Side-chain replacements in a minibinder for a pyridoxamine 5'-phosphate oxidase family protein

We start with a 69-residue minibinder that lays its second and third helices against a pyridoxamine 5'-phosphate oxidase family protein from Zhenpiania hominis. Every structure and binding effect here comes from computation, not experiment.

Target: MDEIMEFLKECKTSFVATCGGDQPYVRPQGFSMIYNGSLCFCTADEKATSKELKANPNVEISAANGTKFIRIRGKAEFQGQDAAEKALEMMPQLAQMVRPGKFEIFAVKGGTAVIADLTTGESKTIAL

Starting design: GYRRMMRLYRRFRREMRRYFRENGLDEEKLEDMLEGLEEFIEDNAESDDEETFELLILMMQMNAFEYLP

Predicted complex (target, then binder):
């Protein structure tokens, strides 16, 4: 889990893929955290991302920095207000970033994260 | 700094207001979003670091991608 967080911080921006029916959507994201042992991301209830994940929880997150990349795949599980409060404690700017709507946190569960480096040929798979 | 962030923000604000108007989107929700961006800029007015400017860009991107077709 720490290696995932370190790499996402290094990349700064990651891209969240969701399903809108049979249409994929991909959007940038700048926040992640580990909460109760799960890798979590943010949205807000009025956002298309939130509505799509509630209708179809299949989610993938990708990021790259130089020759390194990560792919995170699983199912979104929306968390309670305690997770949202923790996120705002960690990054108060989220209150400004996710307007309009109610701030939300989702965990990515039941999948894997793959971190790989093209120059070494090394990869690591981490269960979520 | 403040001037650099406000210059970018004013351009973003103009384009988003036009887009919402032309597409009949909820302009009151747009103004709520814009208020958040203004608060961020004001809270960081004395910062010159590139990380703060990059975060502003990310905030704009995250919001725009929720409304584009």
């Amino acid at each position: 889990m720490d290696e995932i967080m370190e790499f996402l911080k290094e990349c700064k921006t990651s891209f969240v893929a969701t399903c809108g029916g049979d249409q994929p959507y991909v959007r940038p994201q700048g926040f992640s955290m580990i909460y109760n042992g799960s890798l979590c991301f943010c949205t807000a209830d009025e956002k298309a991302t939130s509505k799509e994940l509630k209708a179809n929880p299949n989610v993938e997150i990708s990021a790259a920095n130089g020759t390194k990349f990560i792919r995170i795949r699983g199912k979104a599980e929306f968390q309670g207000q305690d997770a949202a409060e923790k996120a705002l404690e960690m990054m108060p700017q989220l209150a400004q970033m996710v307007r309009p709507g109610k701030f939300e946190i989702f965990a990515v569960k039941g999948g894997t994260a793959v971190i790989a480096d093209l120059t070494t040929g090394e990869s690591k798979t981490i269960a979520l | 700094g403040y001037r650099r962030m406000m210059r970018l923000y004013r351009r973003f604000r103009r384009e988003m207001r036009r887009y919402f108007r032309e597409n009949g989107l909820d302009e009151e929700k747009l103004e709520d979003m814009l208020e958040g961006l203004e608060e961020f800029i004001e809270d960081n007015a004395e910062s010159d670091d590139e990380e703060t400017f990059e975060l502003l860009i990310l905030m704009m991107q995250m919001n725009a991608f929720e409304y584009l077709p």

Helix 2 runs past the target's Gln93, Gln96, Arg99 and Pro100, with acidic side chains pairing with the arginine. Helix 3 rests on the target's Arg27–Gln29 strand and on Met91 and Met97. Each variant is built on the running best and compared with it.

1. Met59→Phe + Gln61→Glu is predicted to bind more tightly and becomes the running best. Phe59 keeps the target's Met97 and trades Gln96 for Met91, while position 61 still only grazes the target's Pro28. An aromatic ring suits methionine neighbours, but the pair shares the credit.

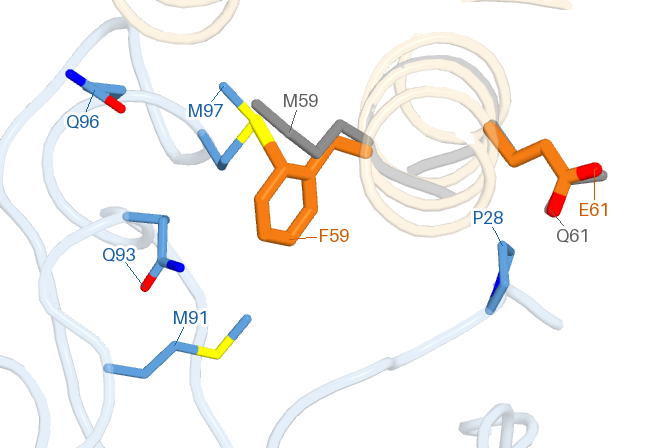
Met59→Phe + Gln61→Glu near the target's Pro28, Met91 and Met97, with old side chains gray, new ones orange and target residues blue. Each close-up shows one of several predicted models, with close polar atoms joined by dashes; the text counts only contacts that most of the models share.

2. With Phe40→Val, the modelled interaction gets weaker. The ring lay against the target's Gln93 and Met97, whereas valine reaches only Gln96, and the binder's Met33 loses the target's Arg99. The smaller side chain seems to leave a gap in this setting, so Phe40 stays.

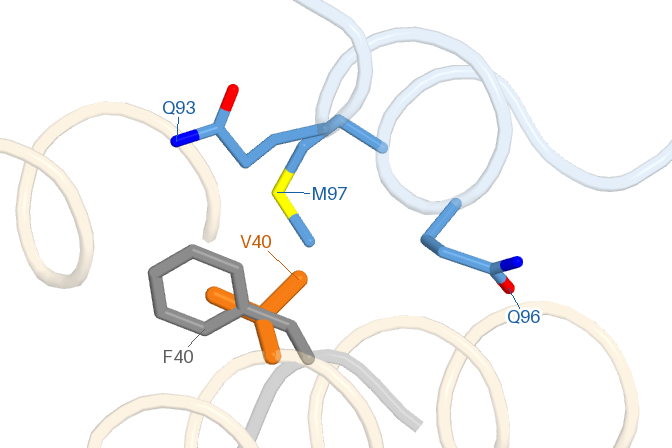
Phe40→Val beside the target's Gln93, Gln96 and Met97.

3. Leu58→Ile + Met62→Ser strengthens the modelled interaction, and both are carried forward. Position 58 shifts from the target's Thr13 and Gly30 to Lys12. Ser62 exchanges methionine's packing for a hydrogen bond to the target's Pro28 backbone, and the binder's Phe59 now reaches the target's Val98. Perhaps less bulk lets the helix settle better.

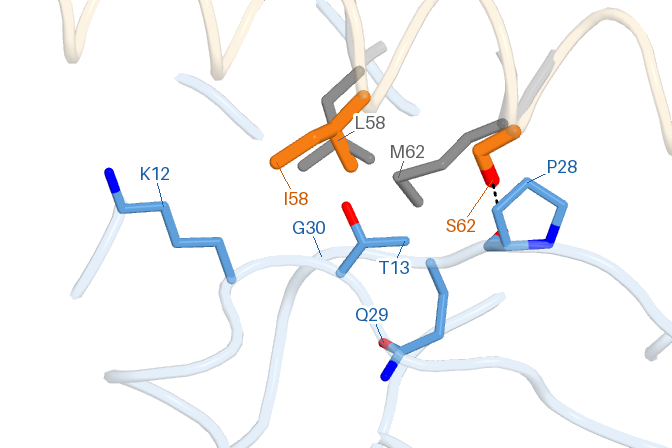
Leu58→Ile + Met62→Ser with the target's Lys12, Thr13 and Pro28 to Gly30.

4. Asn63→Phe + Glu66→Asp is predicted to bind far more weakly and is dropped. Asn63 hydrogen-bonded to the target's Lys47 and Met97 backbone, which a phenyl ring cannot do. Asp66 forms salt bridges with the target's Arg27 and Lys47 but loses glutamate's hydrogen bonds to Ala48 and Thr49. Either loss could matter.

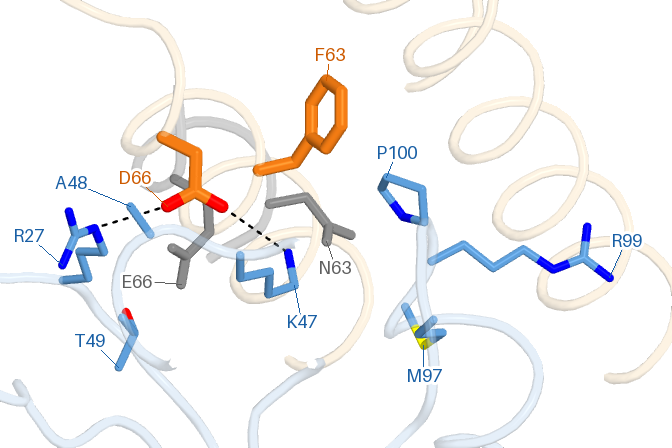
Asn63→Phe + Glu66→Asp among the target's Arg27, Lys47, Ala48, Thr49 and Met97.

5. Glu39→Met leaves predicted binding about the same, and Glu39 stays. A salt bridge to the target's Arg99 gives way to packing against Gln96. The two may be of similar worth, since other binder carboxylates also serve that arginine.

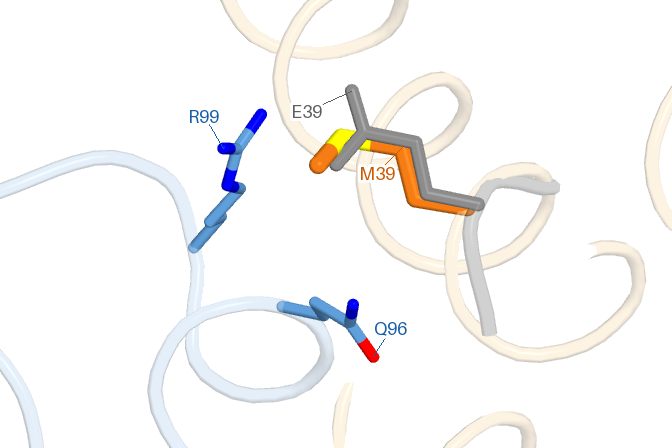
Glu39→Met near the target's Gln96 and Arg99.

6. For Asp43→Pro + Ser62→Ile, the modelled interaction gets much weaker, and neither is kept. The old side chains hydrogen-bonded to the target's Gln96 and Pro28 backbone, respectively; the variant cannot be placed reliably. Proline may disrupt helix 2, or branched isoleucine may crowd the target's strand.

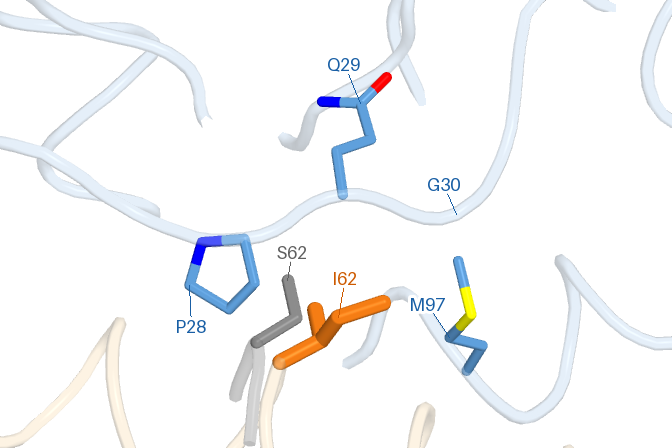
Ser62→Ile with the target's Pro28, Gln29, Gly30 and Met97.

7. Leu55→Met + Phe65→Tyr makes no real difference to predicted binding, so the running best stands. Met55 keeps the target's Met91 and adds Gln93 and Met97, without evident benefit. Tyr65 sits on the target's Arg27 and Pro28 just as phenylalanine did, its hydroxyl finding no partner there.

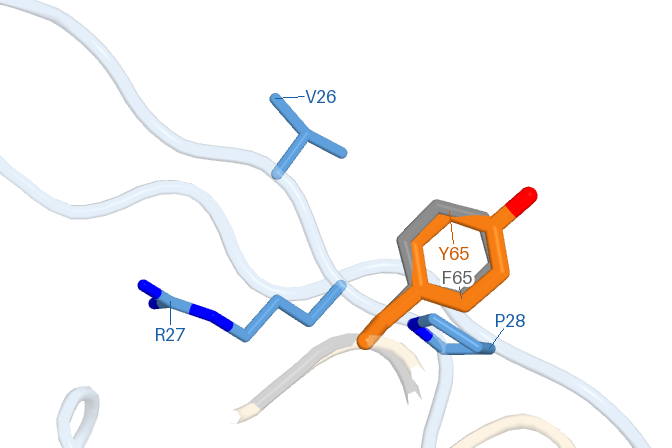
Phe65→Tyr against the target's Val26, Arg27 and Pro28.

8. Met33→Asp + Gly36→Ser is predicted to bind much more weakly, and we leave it behind. Met33 leaned on the target's Arg99, and Gly36 skimmed Gln96 and Arg99. With no trustworthy arrangement to inspect, we can only suspect that aspartate removes useful nonpolar surface or that serine lacks room.

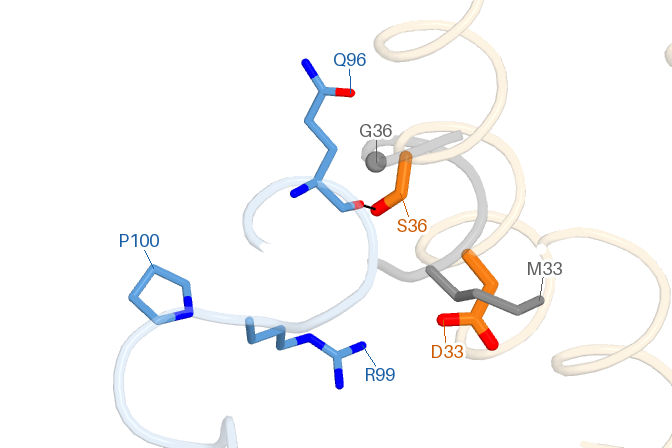
Met33→Asp + Gly36→Ser beside the target's Gln96, Arg99 and Pro100.

9. Lys29→Val + Ile58→Ser sharply weakens the modelled interaction and is discarded. Val29 still touches the target's Pro100 but cannot keep the salt bridge to Glu46. Ser58 holds no steady contact, and the binder's Glu54 loses its bridge to the target's Lys12. Charge pairing and packing go together, so we cannot separate their costs.

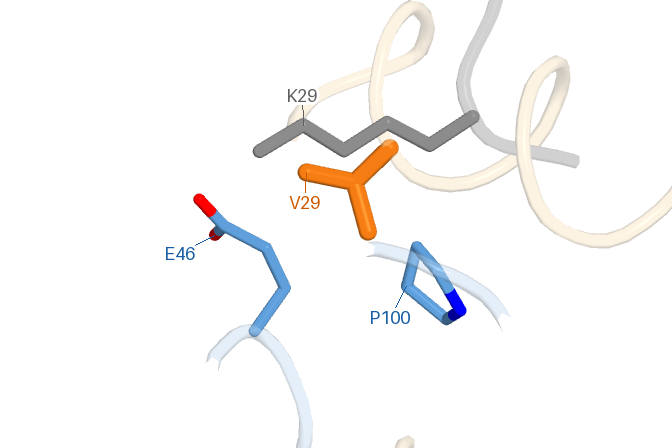
Lys29→Val near the target's Glu46 and Pro100.

10. Phe40→Val, now on the design carrying Ile58 and Ser62, is predicted to bind more tightly and becomes the running best. This time valine keeps the target's Gln93 and Met97, while the binder's Leu55 and Leu56 gain Gly30 and Met97 on the target. The same replacement hurt in variant 2, so its value depends on context, plausibly on how helix 3 sits.

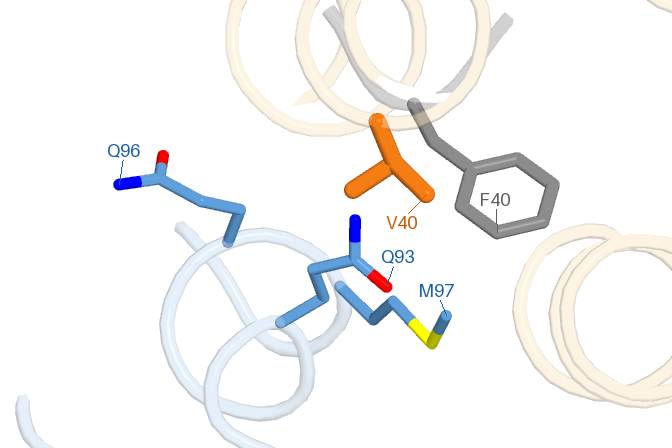
Phe40→Val with the target's Gln93, Gln96 and Met97.

11. Ile58→Leu + Phe59→Met makes the modelled interaction far weaker, so these starting residues are not restored. In the running best, Ile58 spans the target's Lys12, Thr13 and Pro28 to Gly30; leucine loses Lys12 and Gly30. Phe59 nestles among the target's Cys42, Leu94, Met97 and Val98; methionine retains only Met97. The ring apparently fills this hydrophobic pocket better.

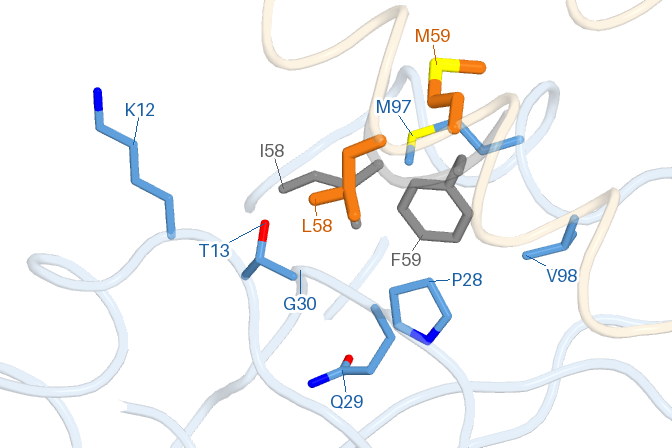
Ile58→Leu + Phe59→Met with the target's Lys12, Thr13, Pro28 to Gly30, Met97 and Val98.

12. Ile58→Asp alone is predicted to bind far more weakly, and isoleucine stays. The model no longer settles on a dependable placement. Although the target's Lys12 is nearby, a carboxylate is probably costly to bury where isoleucine covered Thr13 and Pro28 to Gly30.

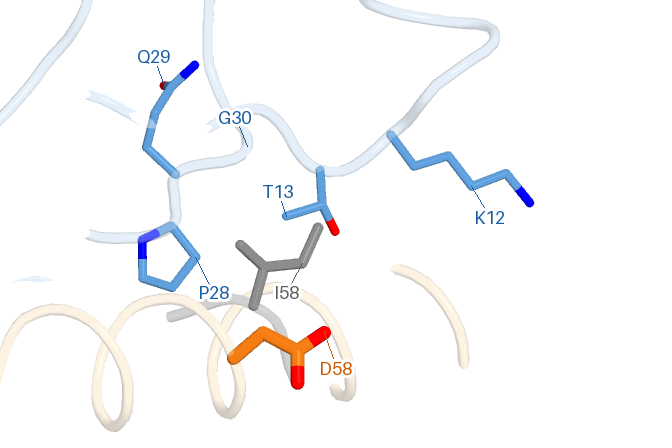
Ile58→Asp laid onto the earlier design's pose, beside the target's Lys12, Thr13 and Pro28 to Gly30.

13. With Gly36→Tyr + Glu66→Ala, predicted binding falls steeply, and both are set aside. The docking becomes uncertain. Alanine cannot supply glutamate's salt bridge to the target's Arg27 or its hydrogen bonds to Ala48 and Thr49. Tyrosine may also collide with the target's Gln96 and Arg99, where glycine left room.

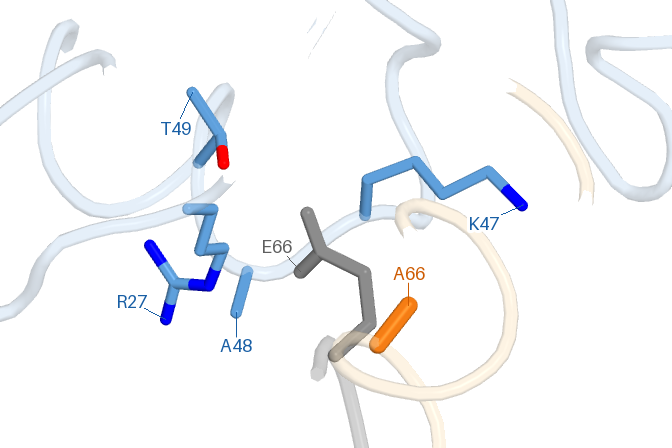
Glu66→Ala near the target's Arg27, Lys47, Ala48 and Thr49.

14. Glu35→Ser weakens the modelled interaction and is not kept. Glutamate both lay against the target's Arg99 and formed a salt bridge with it; short, neutral serine hardly reaches it. Unlike the bridge from Glu39, this one is traded for almost nothing, which probably explains the cost.

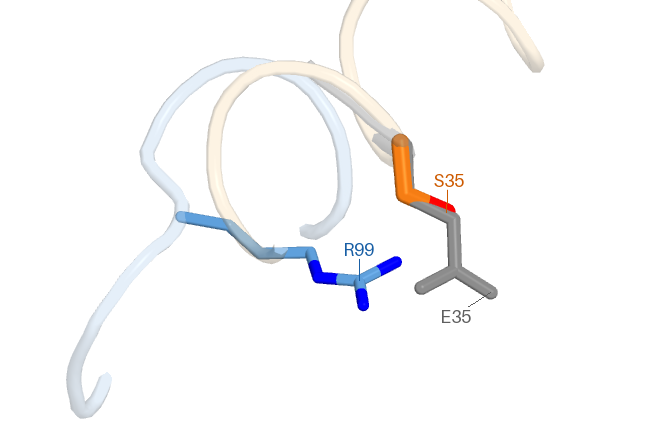
Glu35→Ser beside the target's Arg99.

15. Leu37→Met + Glu66→Asp is predicted to bind more tightly and takes over as the running best. Position 37 remains marginal, brushing the target's Gln96. Asp66 keeps the salt bridge to the target's Arg27 but gives up Lys47, Ala48 and Thr49, and the binder's Ser62 loses its hydrogen bond. These contacts do not explain the gain. Since aspartate is tolerated here, Phe63 looks the likelier culprit in variant 4.

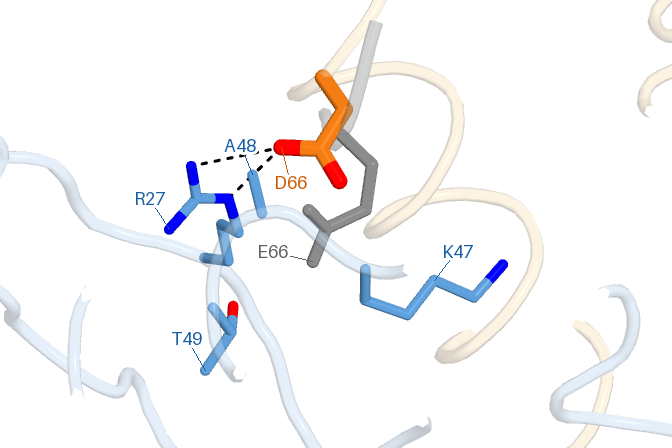
Glu66→Asp with the target's Arg27, Lys47, Ala48 and Thr49.

16. For Glu35→His + Glu61→Phe, the modelled interaction gets much weaker, and neither is adopted. His35 makes only glancing contact with the target's Arg99, and the binder's Glu39 loses its bridge to that arginine too. Phe61, like the glutamate, scarcely meets the target's Pro28. Lost charge pairing fits variant 14, though Phe61 may contribute.

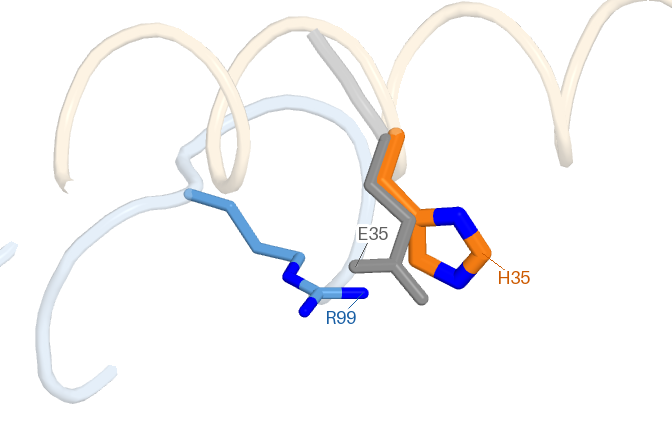
Glu35→His beside the target's Arg99.

The overall best is variant 15, with a confidently modelled interface and much tighter predicted binding than the start. It carries Leu37→Met + Phe40→Val + Leu58→Ile + Met59→Phe + Gln61→Glu + Met62→Ser + Glu66→Asp.

Final design: GYRRMMRLYRRFRREMRRYFRENGLDEEKLEDMLEGMEEVIEDNAESDDEETFELLIIFMESNAFDYLP

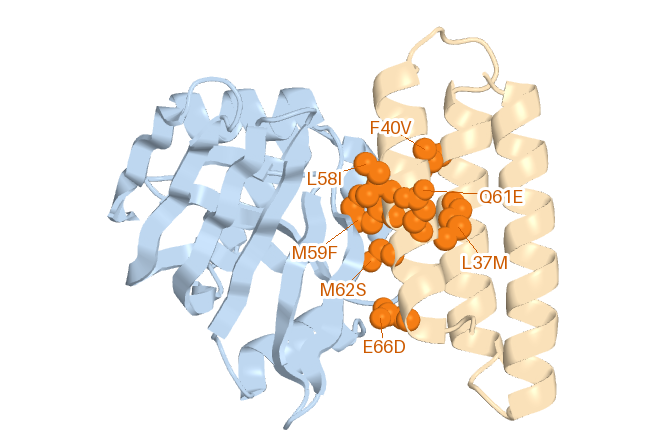
The whole final complex, target pale blue and binder pale orange, with side chains that differ from the start as orange spheres.

So what does this target want? The predictions favor a hydrophobic centre on helix 3: branched Ile58 over the target's Pro28 to Gly30, and aromatic Phe59 among Cys42, Leu94, Met97 and Val98. Small Ser62 and Val40 accompany them, the valine helping only after positions 58 and 62 change. Either phenylalanine or tyrosine appears to serve at binder position 65.

Around that centre, the predictions favor complementary polar partners, most clearly Glu35 for the target's Arg99. On evidence from paired replacements, they also favor an acid at 66 for the target's Arg27, Lys29 for its Glu46 and Asn63 for its Lys47. Binder positions 39 and 55 appear more forgiving.

The models argue most directly against aspartate at 58 and removing the acid at 35. Proline at 43, isoleucine at 62, aspartate at 33 and anything larger than glycine at 36 also look risky, though each is tested only alongside another replacement.